The target is a GGDEF domain-containing protein from an unclassified Salinibacterium.

Target sequence: MTAVKTADPCISTEAISGGGALIRVDLTEIESKKAARQKLEAITAKAESLSARNANLRHLVVLLHGARLPESDLMPLAGRIAQSLHQHLETTRGAYVAVTALVDSPPVPPELLHERLLKLARCAPGMDPAVALSTQEIVGEEITQASVDEIV

Starting binder sequence: SSRRPKIRNYVKSEELLEEVKEVLLGRDPILSKVFKEVKGANKEEIEKYLKKAKEEGYSENALRYIKIFKRSRELEE

Structure prediction before any mutation:
């Protein structure tokens, strides 16, 4: 064991079969857009670590859950972090990773989310590698379809 | 909220937009570069780009995407 983690308990990471990874961000105690933005900016190091540990990483999903802020405040932040992470990994590591930021409003069953993530992880990245979606948009369709609908 | 360019702003036919969706679901990273090159281009520029893309060995899916924009410009005439 090489380092004591200075882990933020509100942020966790998980590998998804082969080509995917998930960063969960708990926003339950976040009450302002500024605080949410600061929390989201802190995930960059975790994204770097996930990319470094998996050269086959093609999809990174950032799940924003528990938020008290309205969706209208969160969706622009989600879009910005998706774009920022995609660009960061490309410029610093040469890694082409599609980033999907999911605003978990309303919450979806964990089993459905897992199914959506597994299917996403098997796909190549799409044309728009940085997208923000709500979980409402993936209840009835795959993340890839929702992403296509968002950019068309 | 931030406004991002939608493909429908650059493709004038609902039929062609459905073809766009089919192309995007084929998931080829080059499609982002293609869109940047063709979204503001006129028919002649797109034809020139299509010839170059064929010479460079772009996938059939990427070539289809370029052709959709060409057809969209033809409809505007």
């Amino acid at each position: 064991m090489t380092a004591v983690k200075t882990a933020d308990p509100c942020i966790s990471t998980e590998a998804i079969s082969g080509g995917g990874a998930l960063i969960r961000v708990d926003l339950t105690e976040i009450e302002s857009k500024k605080a949410a933005r600061q929390k989201l900016e802190a995930i960059t190091a975790k994204a770097e670590s996930l990319s470094a540990r998996n050269a086959n990483l093609r999809h990174l999903v950032v799940l924003l859950h528990g938020a008290r802020l309205p969706e209208s405040d969160l969706m622009p932040l989600a879009g910005r972090i998706a774009q920022s992470l995609h660009q960061h990994l490309e410029t610093t590591r040469g890694a082409y990773v599609a980033v999907t930021a999911l605003v978990d409003s309303p919450p979806v069953p964990p089993e459905l989310l897992h199914e959506r993530l597994l299917k996403l992880a098997r796909c190549a990245p799409g044309m728009d590698p940085a997208v923000a979606l709500s979980t409402q948009e993936i209840v009835g369709e795959e993340i890839t379809q929702a992403s296509v609908d968002e950019i068309v | 909220s931030s406004r991002r360019p939608k493909i429908r702003n650059y493709v004038k036919s609902e039929e062609l937009l459905e073809e766009v969706k089919e192309v995007l679901l084929g998931r080829d990273p080059i499609l982002s570069k293609v869109f940047k090159e063709v979204k503001g281009a006129n028919k002649e520029e797109i034809e020139k780009y299509l010839k170059k893309a064929k010479e460079e060995g772009y996938s059939e899916n990427a070539l289809r995407y370029i052709k959709i924009f060409k057809r969209s410009r033809e409809l505007e005439e």

Nothing here is measured in a laboratory: the structures are predictions, and each effect is judged by a computed score.

## Round 1: P5G/L31F/S32F

The substitutions P5G/L31F/S32F are predicted to destabilize the complex relative to the starting design, our first reference. In the binder's N-terminal loop, P5 only grazes target I151, while L31 and S32 in helix 2 lie against target M127. The variant cannot be placed reliably on the target. Two phenylalanines may crowd the methionine, or glycine may loosen the loop.

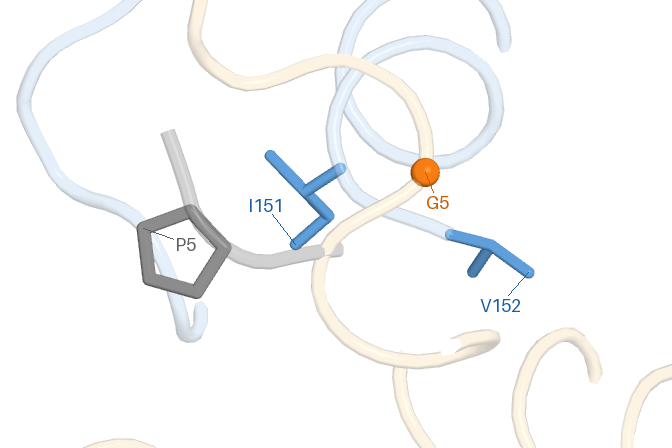
P5G near target I151 and V152, overlaid on the earlier pose, with the old side chain gray, the new one orange and target residues blue. The close-ups each come from a single predicted structure, whose polar contacts are dashed; a bond that most other predictions lack is treated as absent in the text.

## Round 2: L24W/L25E

L24W/L25E, in helix 1, is inferior by the score. L24 nestles among target M127, V148 and I151, and L25 rests on target Q145 and V148. No dependable pose emerges for the variant. Tryptophan may be too large for the first site, and glutamate would bring charge to a partly hydrophobic surface.

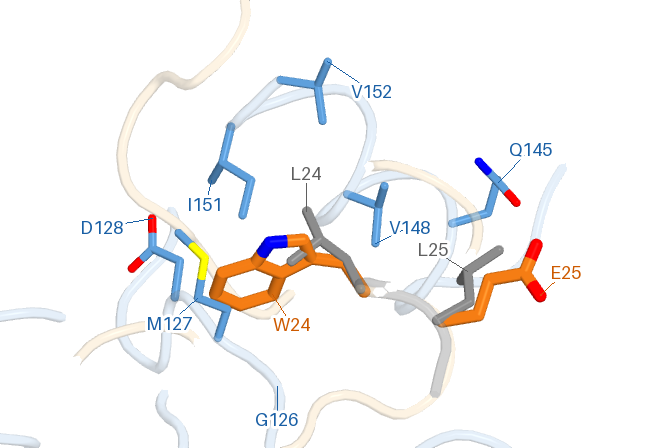
L24W/L25E overlaid on the earlier pose, near target M127, Q145, V148 and I151.

## Round 3: I7A/Y65W

With I7A/Y65W, the complex is predicted to be much less stable. Loop residue I7 contacts target M127, I151 and V152, forming backbone hydrogen bonds with the last two, and Y65 in helix 4 also meets M127. The variant's placement is uncertain. Alanine could keep the backbone bonds but offers little hydrophobic surface, while tryptophan demands extra room.

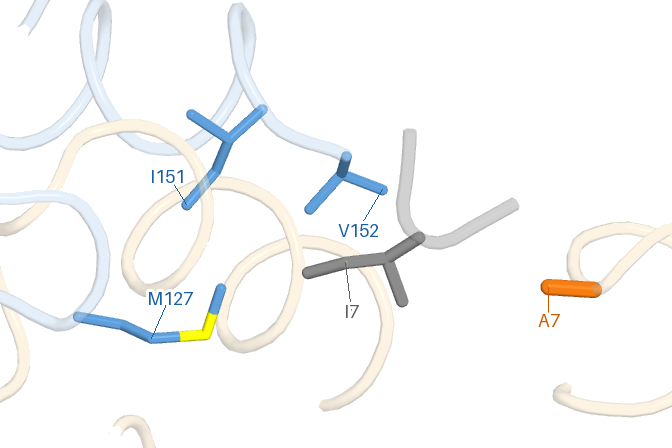
I7A overlaid on the earlier pose, beside target M127, I151 and V152.

## Round 4: K6R/L25E

The pair K6R/L25E scores as inferior to the reference. Loop residue K6 hydrogen-bonds to the backbone of target E150 and lies along target V152, but the variant has no trustworthy pose to compare. Arginine preserves the positive charge, so suspicion falls on L25E, shared with round 2, although neither round isolates it.

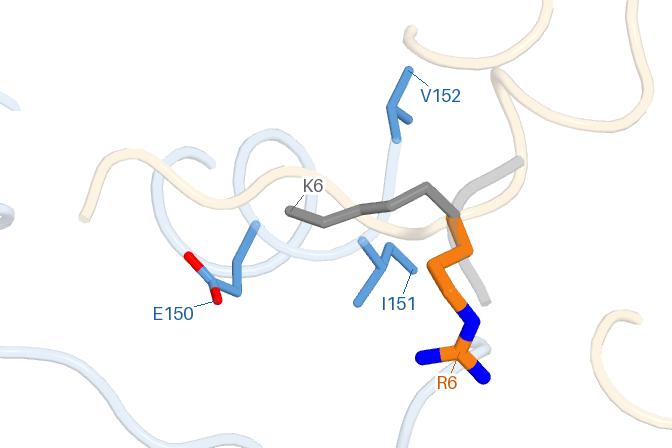
K6R overlaid on the earlier pose, with target E150, I151 and V152.

## Round 5: S1V/R3Y

S1V/R3Y is predicted to stabilize the complex and becomes the reference. Neither original residue holds a lasting contact. Now V1 rests on target M75, and its backbone hydrogen-bonds to target A132 and E150. Y3 lies against target G79 and R80 and hydrogen-bonds to the backbone of P76. Together they appear to anchor a free N-terminus on a target helix and strand.

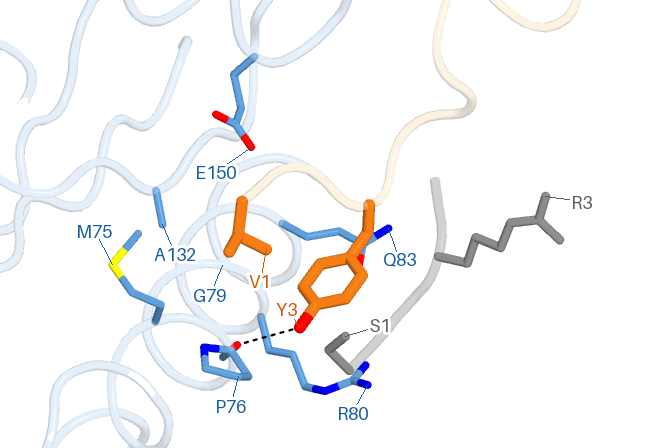
S1V/R3Y near target M75, P76, G79, R80, A132 and E150, with the earlier binder overlaid on the variant's pose.

## Round 6: V1S/R8S

Making V1S/R8S in the N-terminal loop gives a far inferior score. Both serines keep the hydrogen bonds of the residues they replace, but position 1 leaves target M75, and position 8 no longer lies along target V152. Hydrogen bonds alone therefore seem insufficient: the nonpolar surface of valine, or of arginine's long stem, probably matters too.

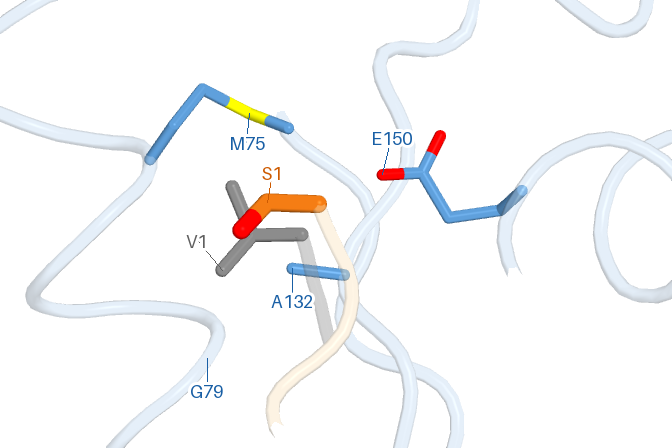
V1S with target M75, G79, A132 and E150.

## Round 7: L17E/L25Y

A large destabilization is predicted for L17E/L25Y in helix 1. In the reference, L17 covers target V152, and L25 meets target T144, Q145 and V148. The variant finds no convincing position. A carboxylate is a poor partner for valine, and tyrosine may not fit the space that leucine fills.

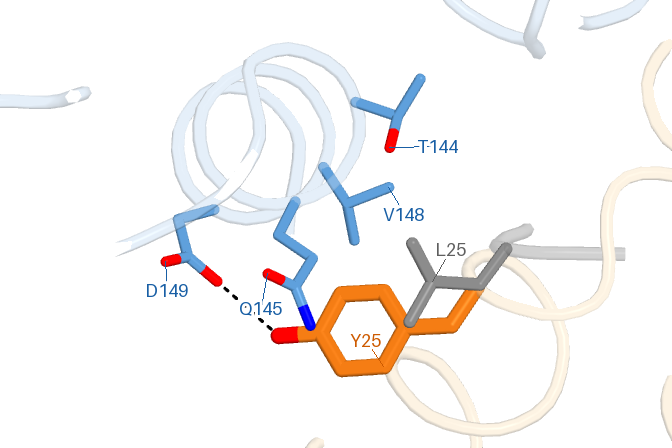
L25Y with target T144, Q145, V148 and D149.

## Round 8: Y3G/K6I

The loop variant Y3G/K6I is markedly inferior by the score. Glycine removes the ring that lies on target G79 and R80, and isoleucine cannot supply lysine's hydrogen bond to the backbone of target E150. The resulting pose is unreliable, and either loss could be responsible.

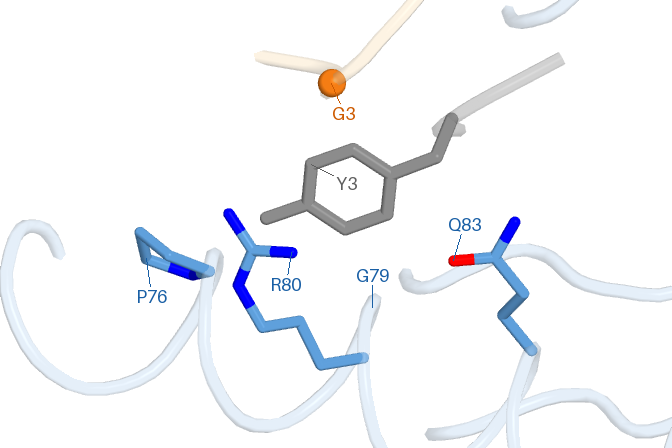
Y3G overlaid on the earlier pose, near target P76, G79, R80 and Q83.

## Round 9: V1A/L31M/Y65E

Together, V1A/L31M/Y65E are predicted to destabilize the complex. A1 keeps its backbone hydrogen bonds but loses target M75, echoing serine in round 6. M31 still meets target M127, whereas E65 hardly reaches it. The salt bridge from binder K21 to target D149 also disappears. Reduced hydrophobic coverage is a plausible cause.

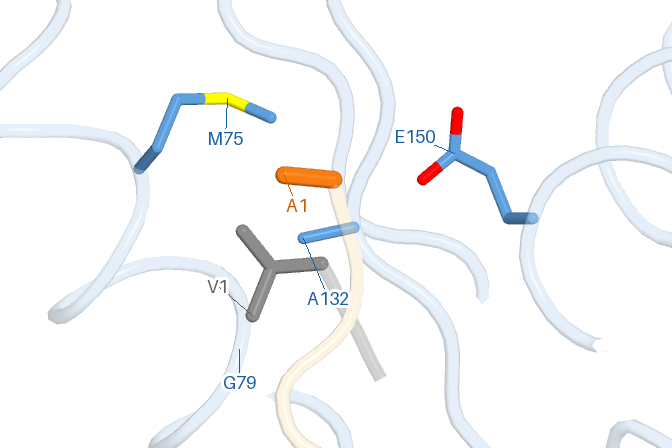
V1A with target M75, G79, A132 and E150.

## Round 10: I7V/F35R

By the score, I7V/F35R is inferior. V7 retains contact with target V152, and R35 in helix 2 still touches target M127, though it puts a charge where an aromatic ring met the methionine. Elsewhere, binder R27 loses its links to target C123, P125 and D128. New contacts from binder S2 and K6 apparently do not compensate.

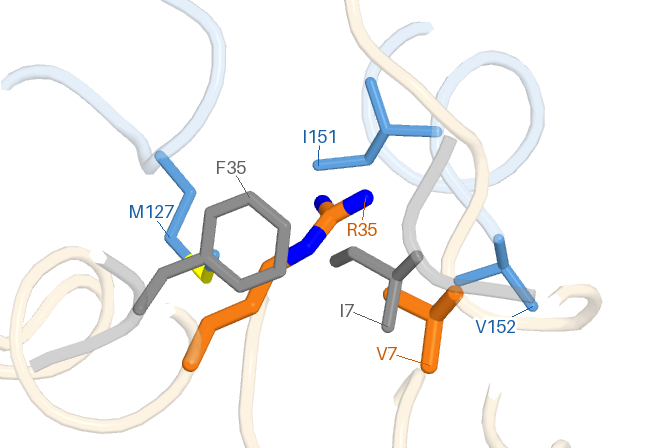
I7V/F35R with target M127, I151 and V152.

## Round 11: K6Y/L24I

K6Y/L24I is predicted to destabilize the complex severely. The reference uses K6 to bond to the backbone of target E150 and L24 to fill the space among target M127, V148 and I151. The variant's position is unresolved. Tyrosine has a different reach from lysine, and isoleucine, though as hydrophobic as leucine, branches closer to the backbone and may fit poorly.

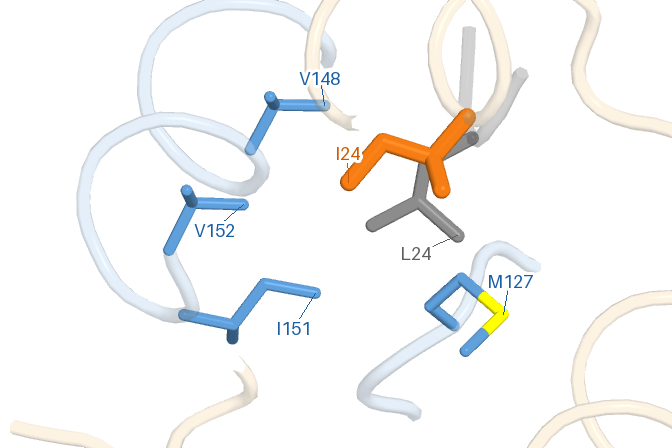
L24I with target M127, V148, I151 and V152.

## Round 12: V20F/R27Y

The score rates V20F/R27Y as greatly inferior. V20 in helix 1 just brushes target V152. R27, in the following loop, contacts target C123 and T144, bonds to the backbones of A124 and P125, and forms a salt bridge with D128. No credible pose is found for the variant. Tyrosine is unlikely to reproduce that network, and phenylalanine may crowd position 20.

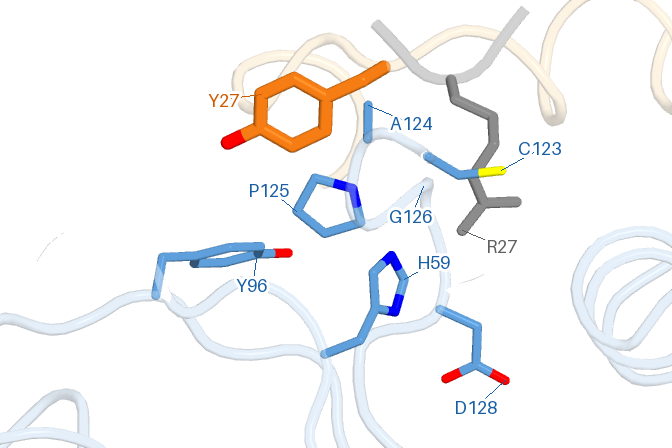
R27Y with target C123, A124, P125, G126 and D128.

## Round 13: R4P/L31A

For R4P/L31A, the prediction is a much less stable complex. R4 lies against target P129, whereas P4 only skims target A130, and A31 no longer holds target M127. Binder Y3 also loses its contacts with target P76 and R80. Proline's restricted backbone may displace its neighbor, while alanine seems too short to cover the methionine.

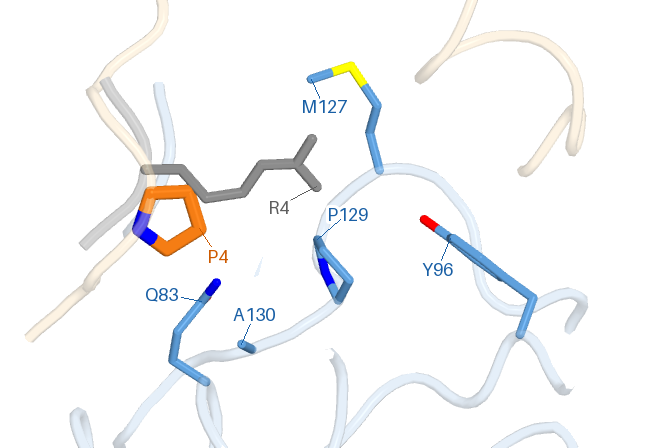
R4P with target Q83, Y96, M127, P129 and A130.

## Round 14: K21E/L25I

The helix 1 substitutions K21E/L25I prove inferior by the score. K21 lies across target V148 and V152 and pairs with D149, a charge that glutamate would repel. The variant adopts a different pose, in which neither E21 nor I25 keeps a stable target contact. Repulsion, altered shape at position 25, or both could drive the shift.

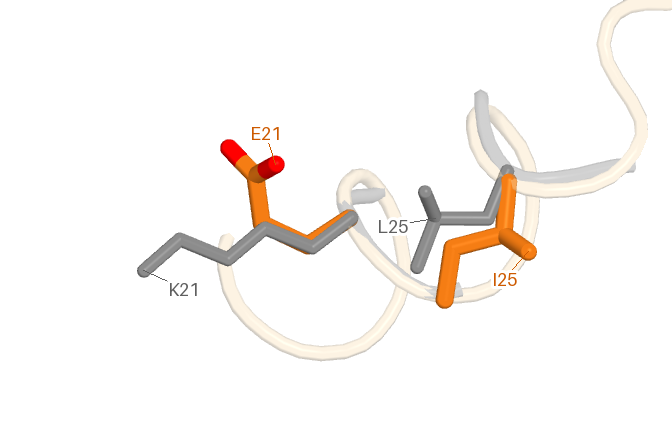
K21E/L25I, with the earlier binder overlaid on the variant's pose and no target residue close enough to draw.

## Round 15: L17F/Y65F

L17F/Y65F is predicted to destabilize the complex substantially. L17 contacts target V152 and Y65 contacts target M127, but the variant cannot be positioned with confidence. Both sites stay hydrophobic, so shape may be at issue: position 17 gains a bulky ring, while position 65 loses only a hydroxyl.

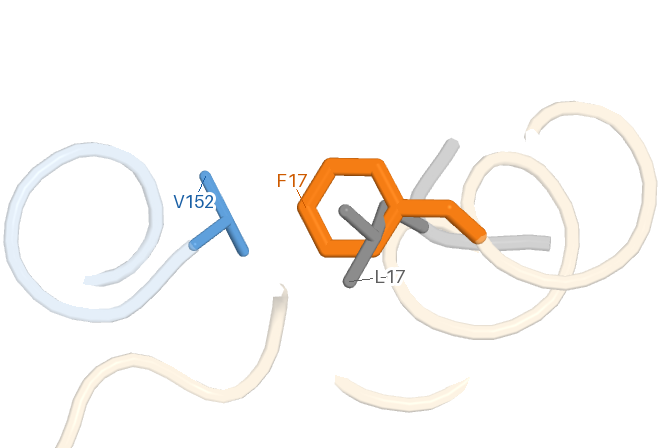
L17F beside target V152.

## Round 16: R27Q/N42S/Y65F

The combination R27Q/N42S/Y65F is superior by the score and is carried forward as the reference. Q27 keeps target T144 and trades arginine's polar network for a hydrogen bond to the backbone of target G126. F65 stays on target M127, and position 42 remains out of contact. Binder S2 and R4 gain contacts with target D128, while K21 loses its salt bridge to target D149.

No single substitution can take the credit. Still, neither of those salt bridges from positions 21 and 27 appears essential, and the tolerance of F65 points toward L17F as the problem in round 15.

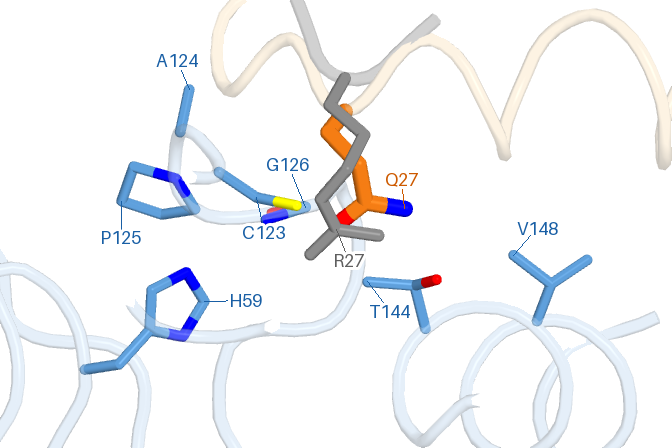
R27Q with target C123, A124, P125, G126 and T144.

## Round 17: R4V/D28E

Adding the loop substitutions R4V/D28E is predicted to stabilize the complex, and the reference advances. V4 gives up target P129 and a salt bridge to target D128 but still lies against D128 and I151. E28, like D28, only skirts the target loop around P125. Binder V1 gains target G79 and L24 regains target I151, although Y3 loses its hydrogen bond. A compact hydrophobic residue at position 4 may let the N-terminus settle more closely.

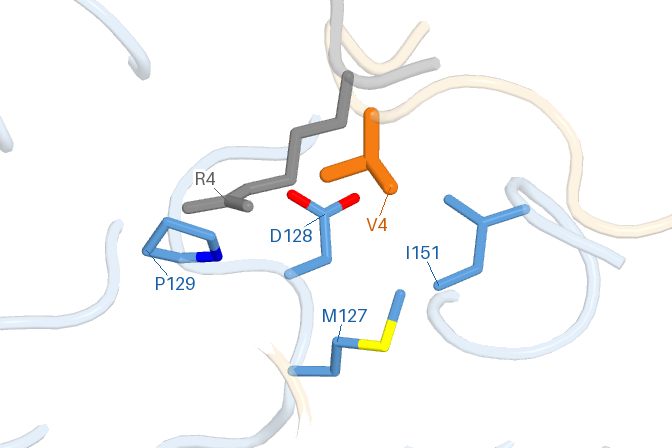
R4V with target M127, D128, P129 and I151.

## Round 18: K6D/L25I

K6D/L25I comes out far inferior by the score. K6 now contacts target I151 as well as the backbone of E150, and L25 rests on target Q145 and V148. The variant lacks a reliable pose. Aspartate cannot normally donate lysine's hydrogen bond and brings negative charge near E150. Isoleucine, as in round 14, may be the wrong shape.

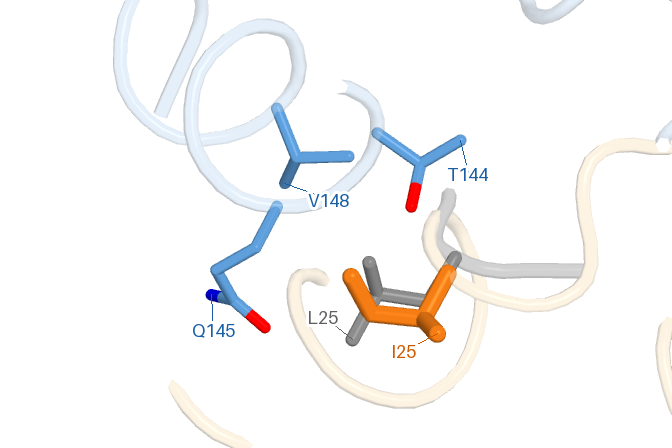
L25I with target T144, Q145 and V148.

## Round 19: G26Q/V38I

Stabilization of the complex is predicted for G26Q/V38I, which becomes the reference. Neither position 26 in helix 1 nor position 38 in helix 2 has a persistent target contact, before or after. Binder S32 gains a hydrogen bond to the backbone of target M127. The substituted residues' contacts do not explain the gain; a firmer binder fold is one possibility.

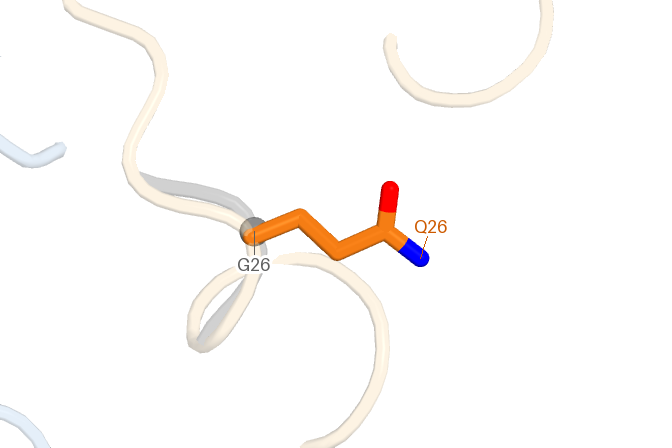
G26Q, with no target residue close enough to draw.

## The resulting design

The best design carries S1V/R3Y/R4V/G26Q/R27Q/D28E/V38I/N42S/Y65F. It is far superior to the start by the score, and its interface is predicted with confidence.

Final binder sequence: VSYVPKIRNYVKSEELLEEVKEVLLQQEPILSKVFKEIKGASKEEIEKYLKKAKEEGYSENALRFIKIFKRSRELEE

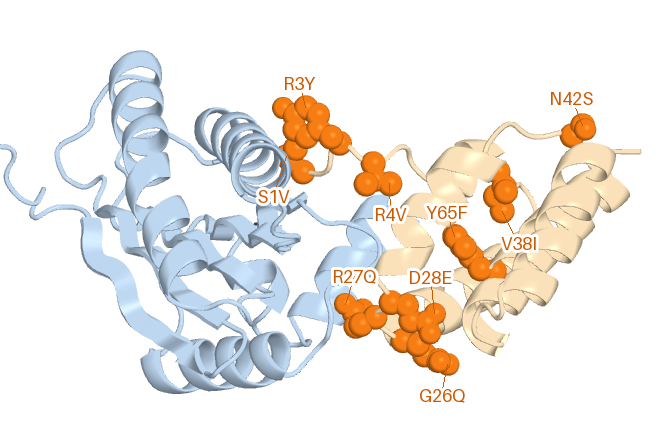
The final complex, with the target pale blue, the binder pale orange and side chains that differ from the start as orange spheres.

## What the target wants

The predictions favor hydrophobic coverage of target M127, V148, I151 and V152. Binder I7, L31, F35 and F65 surround M127, with S32 bonding to its backbone. Helix 1 covers the adjoining surface through L17, L24, L25 and the stem of K21.

They also favor an anchored N-terminus: valine at position 1 against target M75, tyrosine at 3 against target G79, R80 and Q83, and valine at 4 beside target I151. Hydrogen bonds to the target backbone come from binder V1, K6, I7, R8 and Q27, while several salt bridges appear dispensable.

The predictions argue against shrinking the residues at 1, 3, 7, 8 or 31, proline at 4, acidic residues at 17, 21, 25 or 65, and added bulk in helix 1. Every variant replacing K6, L17, L24 or L25 fares worse, even with conservative substitutions. Because substitutions always come in groups, these preferences are inferences rather than isolated effects.